# Side-chain replacements in a minibinder against a Tat pathway signal sequence domain protein

The target was the Tat pathway signal sequence domain protein from *Phaeobacter italicus*.

Target sequence: MRNSWNILILSLITLAPDLGAAEQKDTGLSIELNSVETIETSCRISFLAENTHSADIGQVVFETVLLDNDQHVDRLMLFDFADLPTGRPRVRQFVLPDLNCAHLGAVLINGAETCLGSDETVLPNQMCTGGLSLTSRTDVELLG

Starting binder sequence: MRYLNNERLREAFRGYFERIKEKIREDFPDDPEGQEFLELIERIEDGDFSPETRELIRRLYAKSVSDPEYADKFQPAGQVARFFAKALDEE

Predicted starting complex, target first:
């Protein structure tokens, strides 16, 4: 017969609240490199972005470095993600000329050239670059 | 920059800078503005971030923002200048 003491301990463990992780919110921009698609001689990159701040972003333009599969710079790019209203996912797509997506190894977010509120005031740059949650559903890495 | 130290930065940019320099030499061989952009790239490749180079970086960035003809003609100049101006400020 199992000790009833051990059963009670197991029951208490399974009832213990784990709300800390569930209640902990990331404050920042969540960006997923959602897909890449080679179209003739170009690479189309699609991002899924969500602003988890409590305030809207009226425009964010990311300064990025595109790296090939050897981690060499393919090109520097500005990606205008436009507006990111709080809590509303947005898809942003960019077509990169003269690039086969198979040769793209990574996209590095190096900073934000532009970070504006919905009223076009300049926001602290940290609002667009701080606490970035970066993921990728593709073989291309998203870094920053 | 976490991925690019000075040695890795030079290696990572080598092909990109060579492509830019070849295009300028091919399309604008006698253009003083083209020579100025070549000079910036060469200074960056040599690790020359003296006050003179920093002033050149700032001036070419400002020109790329304020002069549409220059920006169209030397399309990567503004992006290169901005990238390295920011990298220097973070050191």
């Amino acid at each position: 017969m199992r000790n009833s003491w051990n059963i009670l301990i197991l029951s208490l463990i399974t009832l213990a609240p784990d709300l800390g992780a569930a209640e902990q919110k990331d404050t920042g921009l969540s960006i997923e490199l959602n897909s890449v698609e080679t179209i003739e001689t170009s690479c189309r990159i699609s991002f899924l972005a969500e602003n988890t701040h409590s305030a809207d972003i009226g425009q964010v333009v990311f300064e990025t470095v595109l790296l090939d599969n050897d981690q060499h710079v393919d090109r520097l790019m500005l990606f205008d993600f436009a507006d990111l209203p709080t809590g509303r996912p947005r898809v942003r797509q960019f077509v990169l000329p003269d690039l086969n997506c198979a040769h793209l190894g990574a996209v590095l977010i190096n900073g934000a050239e532009t970070c504006l509120g919905s009223d076009e005031t300049v926001l602290p740059n940290q609002m667009c670059t701080g606490g970035l949650s970066l993921t990728s559903r593709t073989d291309v890495e998203l870094l920053g | 920059m976490r991925y690019l130290n000075n040695e890795r930065l030079r290696e990572a940019f080598r092909g990109y800078f060579e492509r830019i320099k070849e295009k300028i030499r091919e399309d604008f061989p006698d253009d003083p503005e083209g020579q100025e952009f070549l000079e910036l790239i060469e200074r960056i490749e040599d690790g020359d971030f003296s006050p003179e180079t920093r002033e050149l970086i700032r001036r070419l960035y400002a020109k790329s923002v304020s002069d549409p003809e220059y920006a169209d003609k030397f399309q990567p100049a503004g992006q290169v200048a901005r990238f390295f101006a920011k990298a220097l400020d973070e050191e």

Every structure and outcome described here came from a model's prediction, not from an experiment.

## Round 1: F13L, R82H, F83Y

In the F13L, R82H and F83Y mutant, predicted target binding was greatly diminished. In the starting binder, F13 on helix 1 lay against target V73 and L76. On helix 5, R82 formed a salt bridge with target E113, and F83 rested on target V65, L76 and N110. The variant could not be placed reliably, so no single replacement could be blamed, and the starting sequence remained the working design.

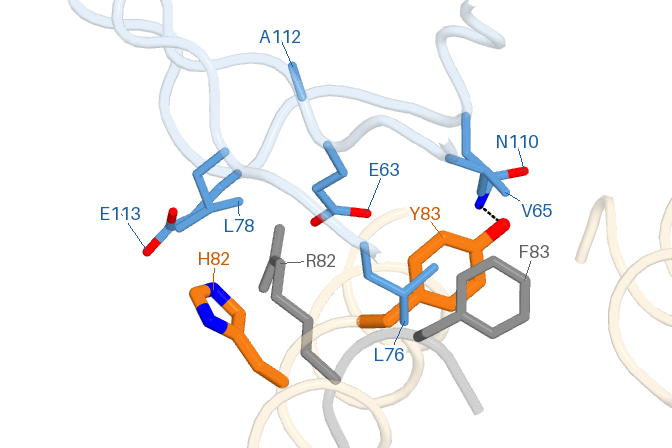
F83Y and R82H near target E63, V65, L76, N110 and E113, with old side chains gray, new ones orange and target residues blue. Dashes in these pictures mark polar contacts in a single prediction; only those that persist from model to model count as bonds in the text.

## Round 2: Q79E, K86R

Modeling suggested that, upon Q79E and K86R, the binder gained affinity for the target. Both sat on helix 5, where position 79 kept leaning on target L76. K86 had paired with target E63 and hydrogen-bonded to the backbone of N110. R86 bridged target E63 and E113, lay against G111 and bonded to the backbone of A112.

Binder R82 meanwhile switched its salt bridge from target E113 to E63, binder Y61 gained a hydrogen bond to E113, and binder Y16 reached target D74. Arginine's broad guanidinium group plausibly suited this acidic patch, though its effect was not isolated. Both replacements entered the working design.

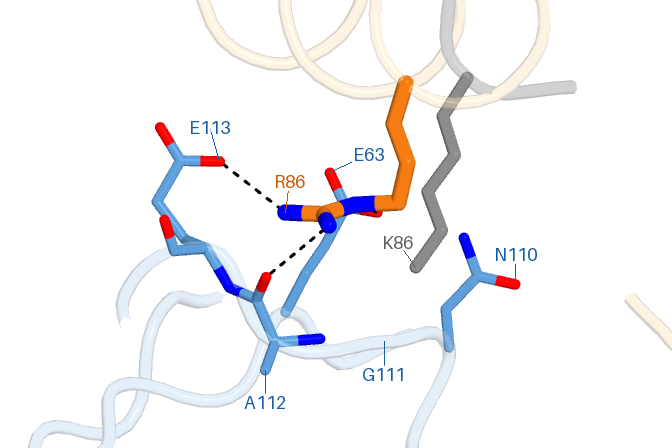
K86R with target E63, N110, G111, A112 and E113.

## Round 3: M1H, Y16D

Once M1H and Y16D were made, the computed interaction with the target was severely undermined. M1, at the binder's tip, had only grazed target N110, whereas Y16 on helix 1 had covered target V73, D74, R75 and L76. No dependable arrangement emerged for the variant. My suspicion fell on Y16D, which removed a broad ring and would have put a negative charge near target D74. Neither replacement was kept.

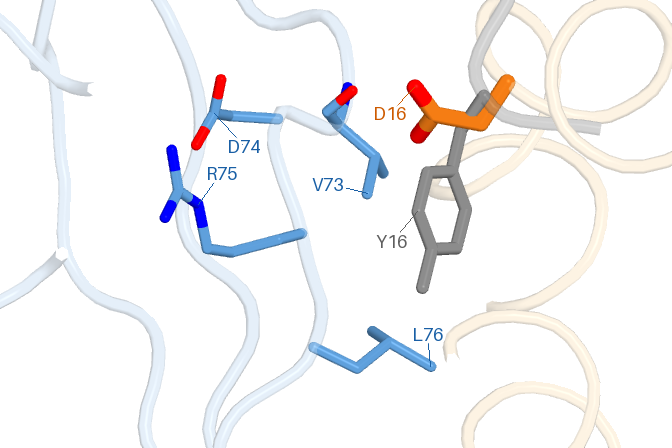
Y16D, laid onto the earlier design's pose, with target V73, D74, R75 and L76.

## Round 4: Y3H, R82K

For predicted binding, Y3H with R82K was strongly detrimental. The binder's loop residue Y3 had merely brushed target L108, and histidine found no lasting contact. R82 had touched target E63, L78 and E113, pairing with E63, but lysine engaged only E113.

The hydrogen bond from binder Y61 to target E113 disappeared, as did those from binder R8 to target Q71 and binder R19 to the target V73 backbone. Binder E79 also ended up near the like-charged E113. Positive charge alone seemed insufficient at position 82, and the pair was dropped.

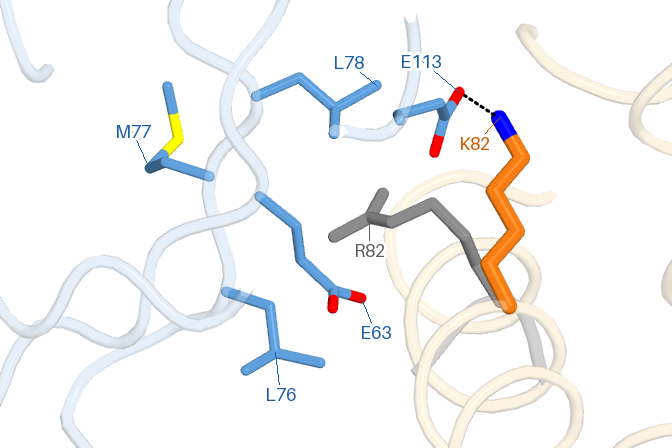
R82K with target E63, L76, M77, L78 and E113.

## Round 5: Y3R, Y61F, F83M

The mutant carrying Y3R, Y61F and F83M showed sharply diminished binding in the model. Y61F, on helix 3, removed the hydroxyl suited to bonding with target E113. F83M exchanged the ring on target V65, L76 and N110 for a flexible chain, and Y3R added charge where the binder had skimmed target L108. Without a trustworthy complex, these possible causes could not be separated. The working design stood.

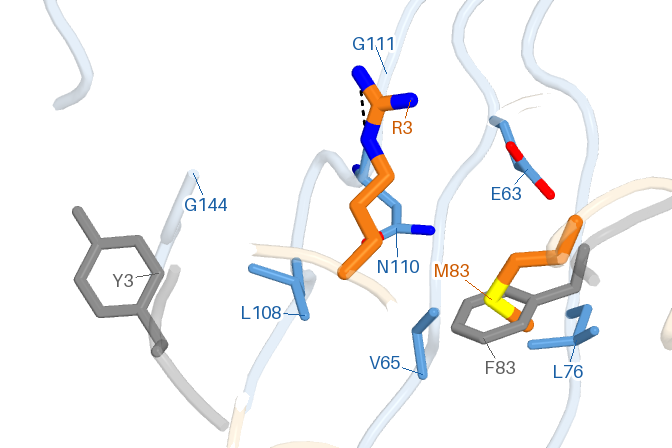
F83M and Y3R with target V65, L76, L108 and N110.

## Round 6: L4I, A12M, F13L

Modeling suggested that the binder lost affinity upon L4I, A12M and F13L. Loop position 4 made no persistent contact either way. On helix 1, M12 preserved the main-chain hydrogen bond to target V73 and added contact with L67, but L13 held only target V73 and let go of L76. Binder Y16 also lost target D74, and binder R82 its salt bridge to target E63. Leucine was probably too short to stand in for the ring, and the set was discarded.

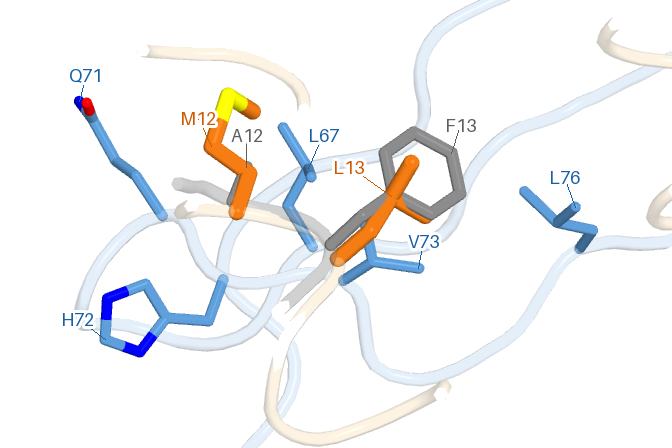
A12M and F13L with target L67, V73 and L76.

## Round 7: A87E

Once A87E was made, the predicted interaction was strengthened. Neither alanine nor glutamate at this helix 5 position held a steady contact with the target, so the benefit appeared indirect. Binder R2 gained a hydrogen bond to target N110, binder R86 settled against that same asparagine, and binder F83 gained a backbone hydrogen bond with target E63. The carboxylate may have helped orient the nearby arginines. A87E was carried forward.

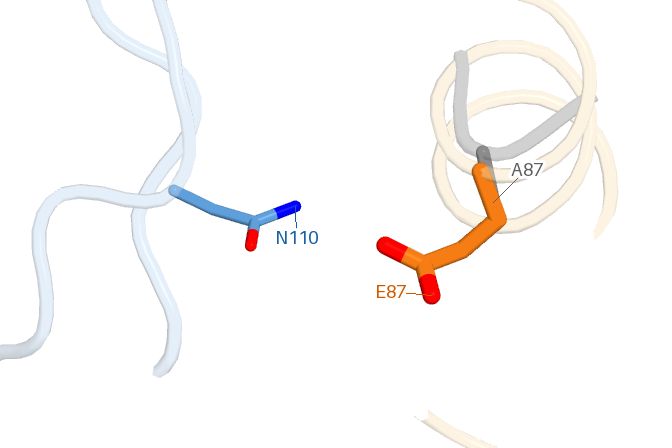
A87E with target N110.

## Round 8: E33D, V65A, E79D

For modeled binding, the binder replacements E33D, V65A and E79D were beneficial. Positions 33 and 65, on helices 2 and 3, had no stable target contact, and the shorter D79 still lay against target L76. Binder E87 now hydrogen-bonded to target N110, while the backbone bond between binder F83 and target E63 was lost. That exchange did not clearly explain the gain. All three joined the working design.

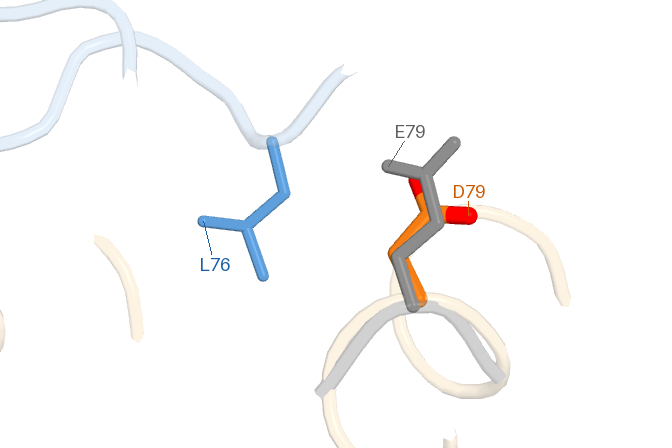
E79D with target L76.

## Round 9: E45D, D89E, E90Q

In the E45D, D89E and E90Q mutant, predicted target binding was enhanced. Position 45 on helix 2 and position 89 on helix 5 had no regular partner on the target. E90 had only glanced off target N110, but Q90 hydrogen-bonded to its backbone, and binder R86 added a bond to the backbone of target E113. An amide can donate a hydrogen bond where a carboxylate cannot, which made E90Q a plausible but unproven contributor. The three were retained.

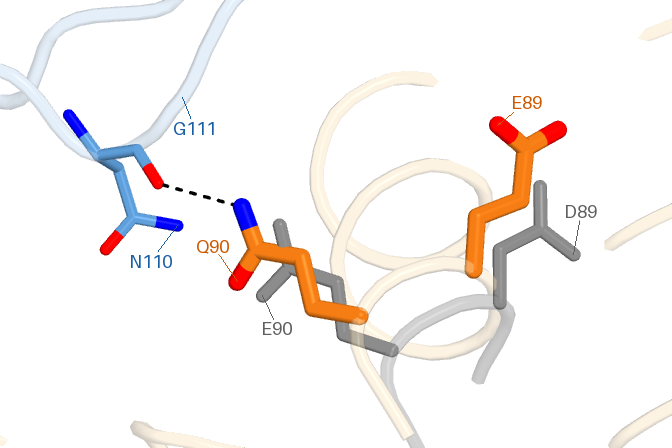
E90Q and D89E with target N110 and G111.

## Round 10: F13N, R19K, Q90M

Modeling suggested that, upon F13N, R19K and Q90M, the binder lost much of its affinity. No reliable complex was obtained, leaving only the old contacts to reason from. Asparagine was a small, polar substitute for the ring on target V73 and L76. R19 on helix 1 had bonded to the target backbone at V73 and D74, and methionine could not reproduce the bond from Q90 to target N110. The working design was unchanged.

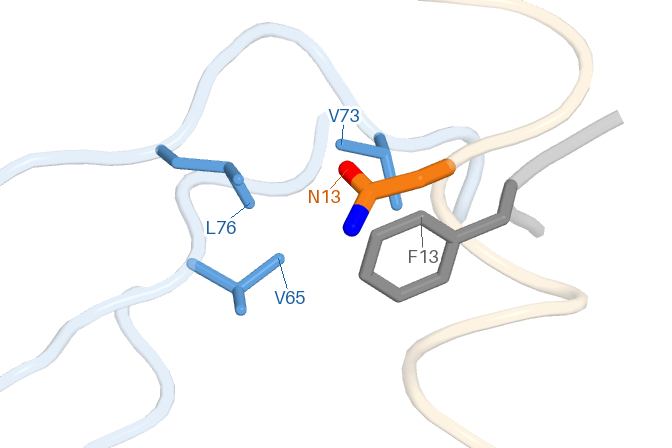
F13N with target V65, V73 and L76.

## Round 11: F13W, R82A

Once F13W and R82A were made, the modeled interaction was badly undermined. Tryptophan still covered target V73 and L76, but A82 gave up the salt bridge to target E63 and the contacts with L78 and E113. Binder R86 paired with E63 while losing its bond to target A112, and binder R2 and Y61 lost their hydrogen bonds too. The pattern pointed toward R82A, although the bulkier tryptophan could not be cleared. Both were set aside.

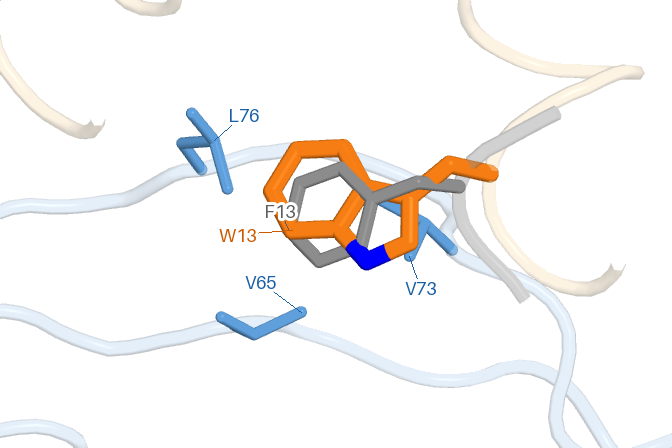
F13W with target V65, V73 and L76.

## Round 12: V80I, R82Q, E87L

For computed binding, V80I, R82Q and E87L together were highly detrimental. All lay on helix 5, where position 80 stayed in marginal contact with target L76. Neutral Q82 could not form the salt bridge to target E63, nor L87 the hydrogen bond to target N110. Binder R86 again turned to E63, while binder R2 and Y61 lost their hydrogen bonds. The recurrence suggested that R82 helped organize the surrounding polar network. None was adopted.

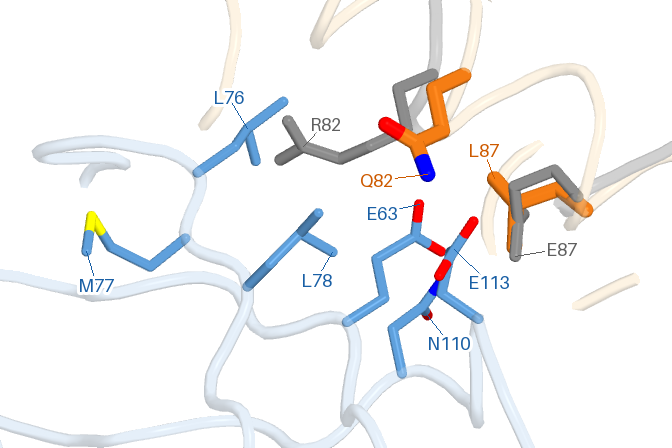
R82Q and E87L with target E63, L78, N110 and E113.

## Round 13: R19K, E42D, F49M

The R19K, E42D and F49M mutant had diminished predicted binding. Position 42 on helix 2 and loop position 49 made no sustained target contact before or after. The visible loss was at position 19, where lysine failed to keep arginine's hydrogen bonds to the backbone of target V73 and D74. Arginine's reach and spread of donors likely mattered, though F49M might also have disturbed the binder's fold. The working design stayed as it was.

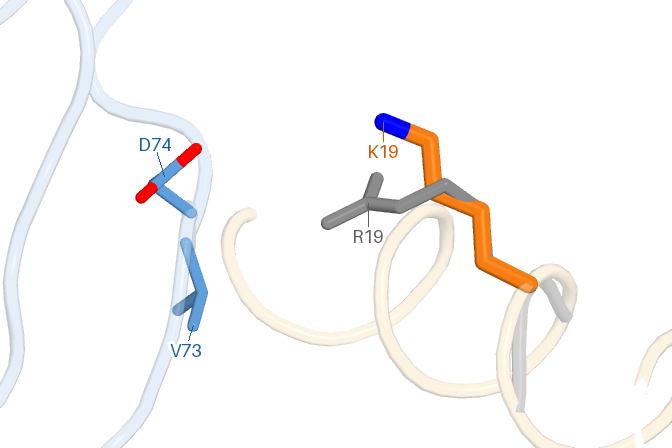
R19K with target V73 and D74.

## Round 14: R2W, Y16I, R86H

Modeling suggested a large loss of affinity upon R2W, Y16I and R86H. In the binder's opening loop, W2 lay on target L108 instead of bonding to N110. I16 retained only V73 of the target stretch that tyrosine had covered. H86, shorter and probably neutral, lost the salt bridge to target E113 and the backbone bonds to A112 and E113, and binder Q90 lost its bond to N110. With damage so widespread, blame could not be apportioned, and nothing was kept.

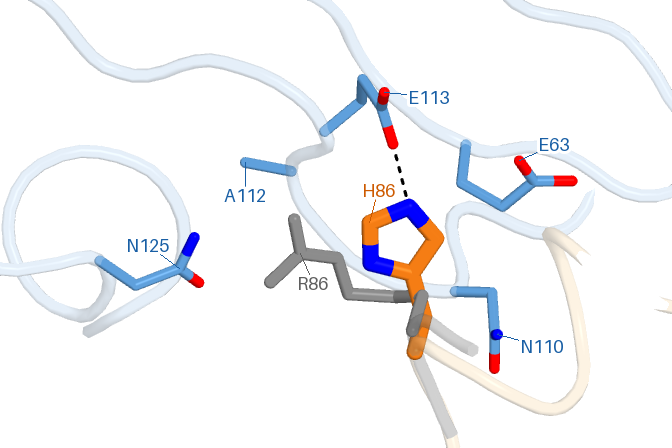
R86H with target E63, N110, A112 and E113.

## Round 15: F13N, F83Q, E87R

Once F13N, F83Q and E87R were made, the predicted interaction was greatly weakened. The model gave no credible placement for this variant. Both phenylalanines had rested on target L76, with F13 also on V73 and F83 on V65, so polar amides presumably matched that greasy surface poorly. E87R also reversed the charge of a residue that had bonded to target N110. The set was dropped.

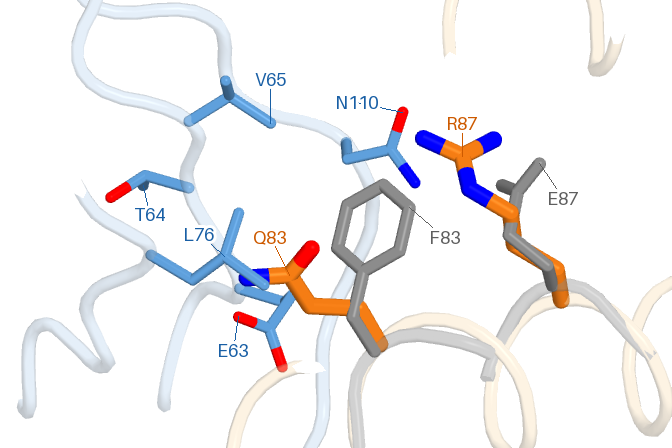
F83Q and E87R, laid onto the earlier design's pose, with target E63, V65, L76 and N110.

## Round 16: R2V, F13L, Y61F

For predicted binding, R2V, F13L and Y61F were very detrimental. V2 lost hold of target N110, L13 again reached target V73 but not L76, and F61 could not hydrogen-bond to target E113. Binder R86 also lost its packing against target A112, and binder Q90 its bond to N110. These losses probably added up, and the working design was left alone.

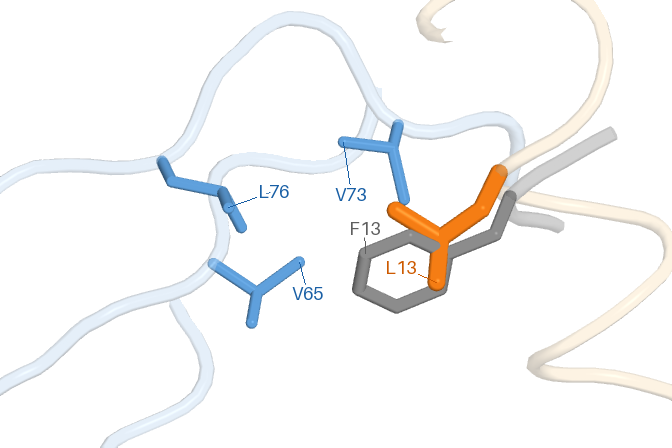
F13L with target V65, V73 and L76.

## The final design and what the target favored

The best design was the one from round 9, carrying E33D, E45D, V65A, Q79D (by way of glutamate), K86R, A87E, D89E and E90Q. It was predicted to bind far better than the start, and its interface was modeled with confidence.

Final binder sequence: MRYLNNERLREAFRGYFERIKEKIREDFPDDPDGQEFLELIERIDDGDFSPETRELIRRLYAKSASDPEYADKFQPAGDVARFFARELEQE

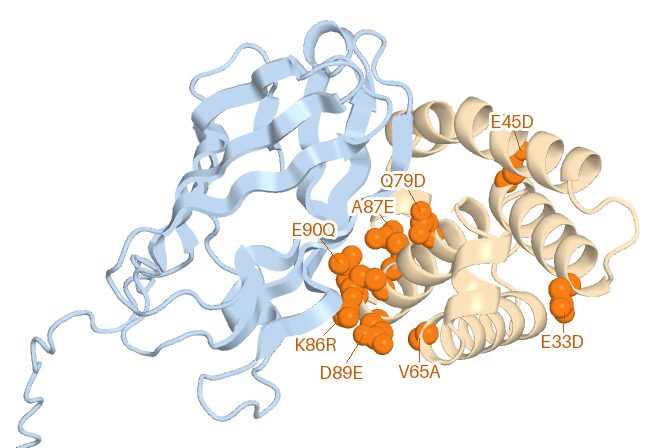
The whole final complex, with the target pale blue, the binder pale orange and side chains that differ from the start as orange spheres.

The predictions favored aromatic binder residues, F13, Y16 and F83, over the hydrophobic strand surface formed by target V65, V73 and L76. Alongside them, the backbone of binder A12 bonded to target V73, and R19 held the target backbone at V73 and D74.

At the acidic patch of target E63 and E113, the model preferred arginine at binder positions 82 and 86, supported by the hydroxyl of Y61. Around target N110 it favored hydrogen-bonding partners, namely binder R2, E87 and Q90. Binder position 79 accepted either acidic side chain against target L76.

The changes to avoid, on these predictions, were smaller or polar substitutes for the aromatic rings, removal of the Y61 hydroxyl, and loss of arginine at 19, 82 or 86, even to lysine. Larger rings at 13 and 83 also appeared only in losing variants. Because every replacement except A87E came with others, these preferences remained inferences from combined changes.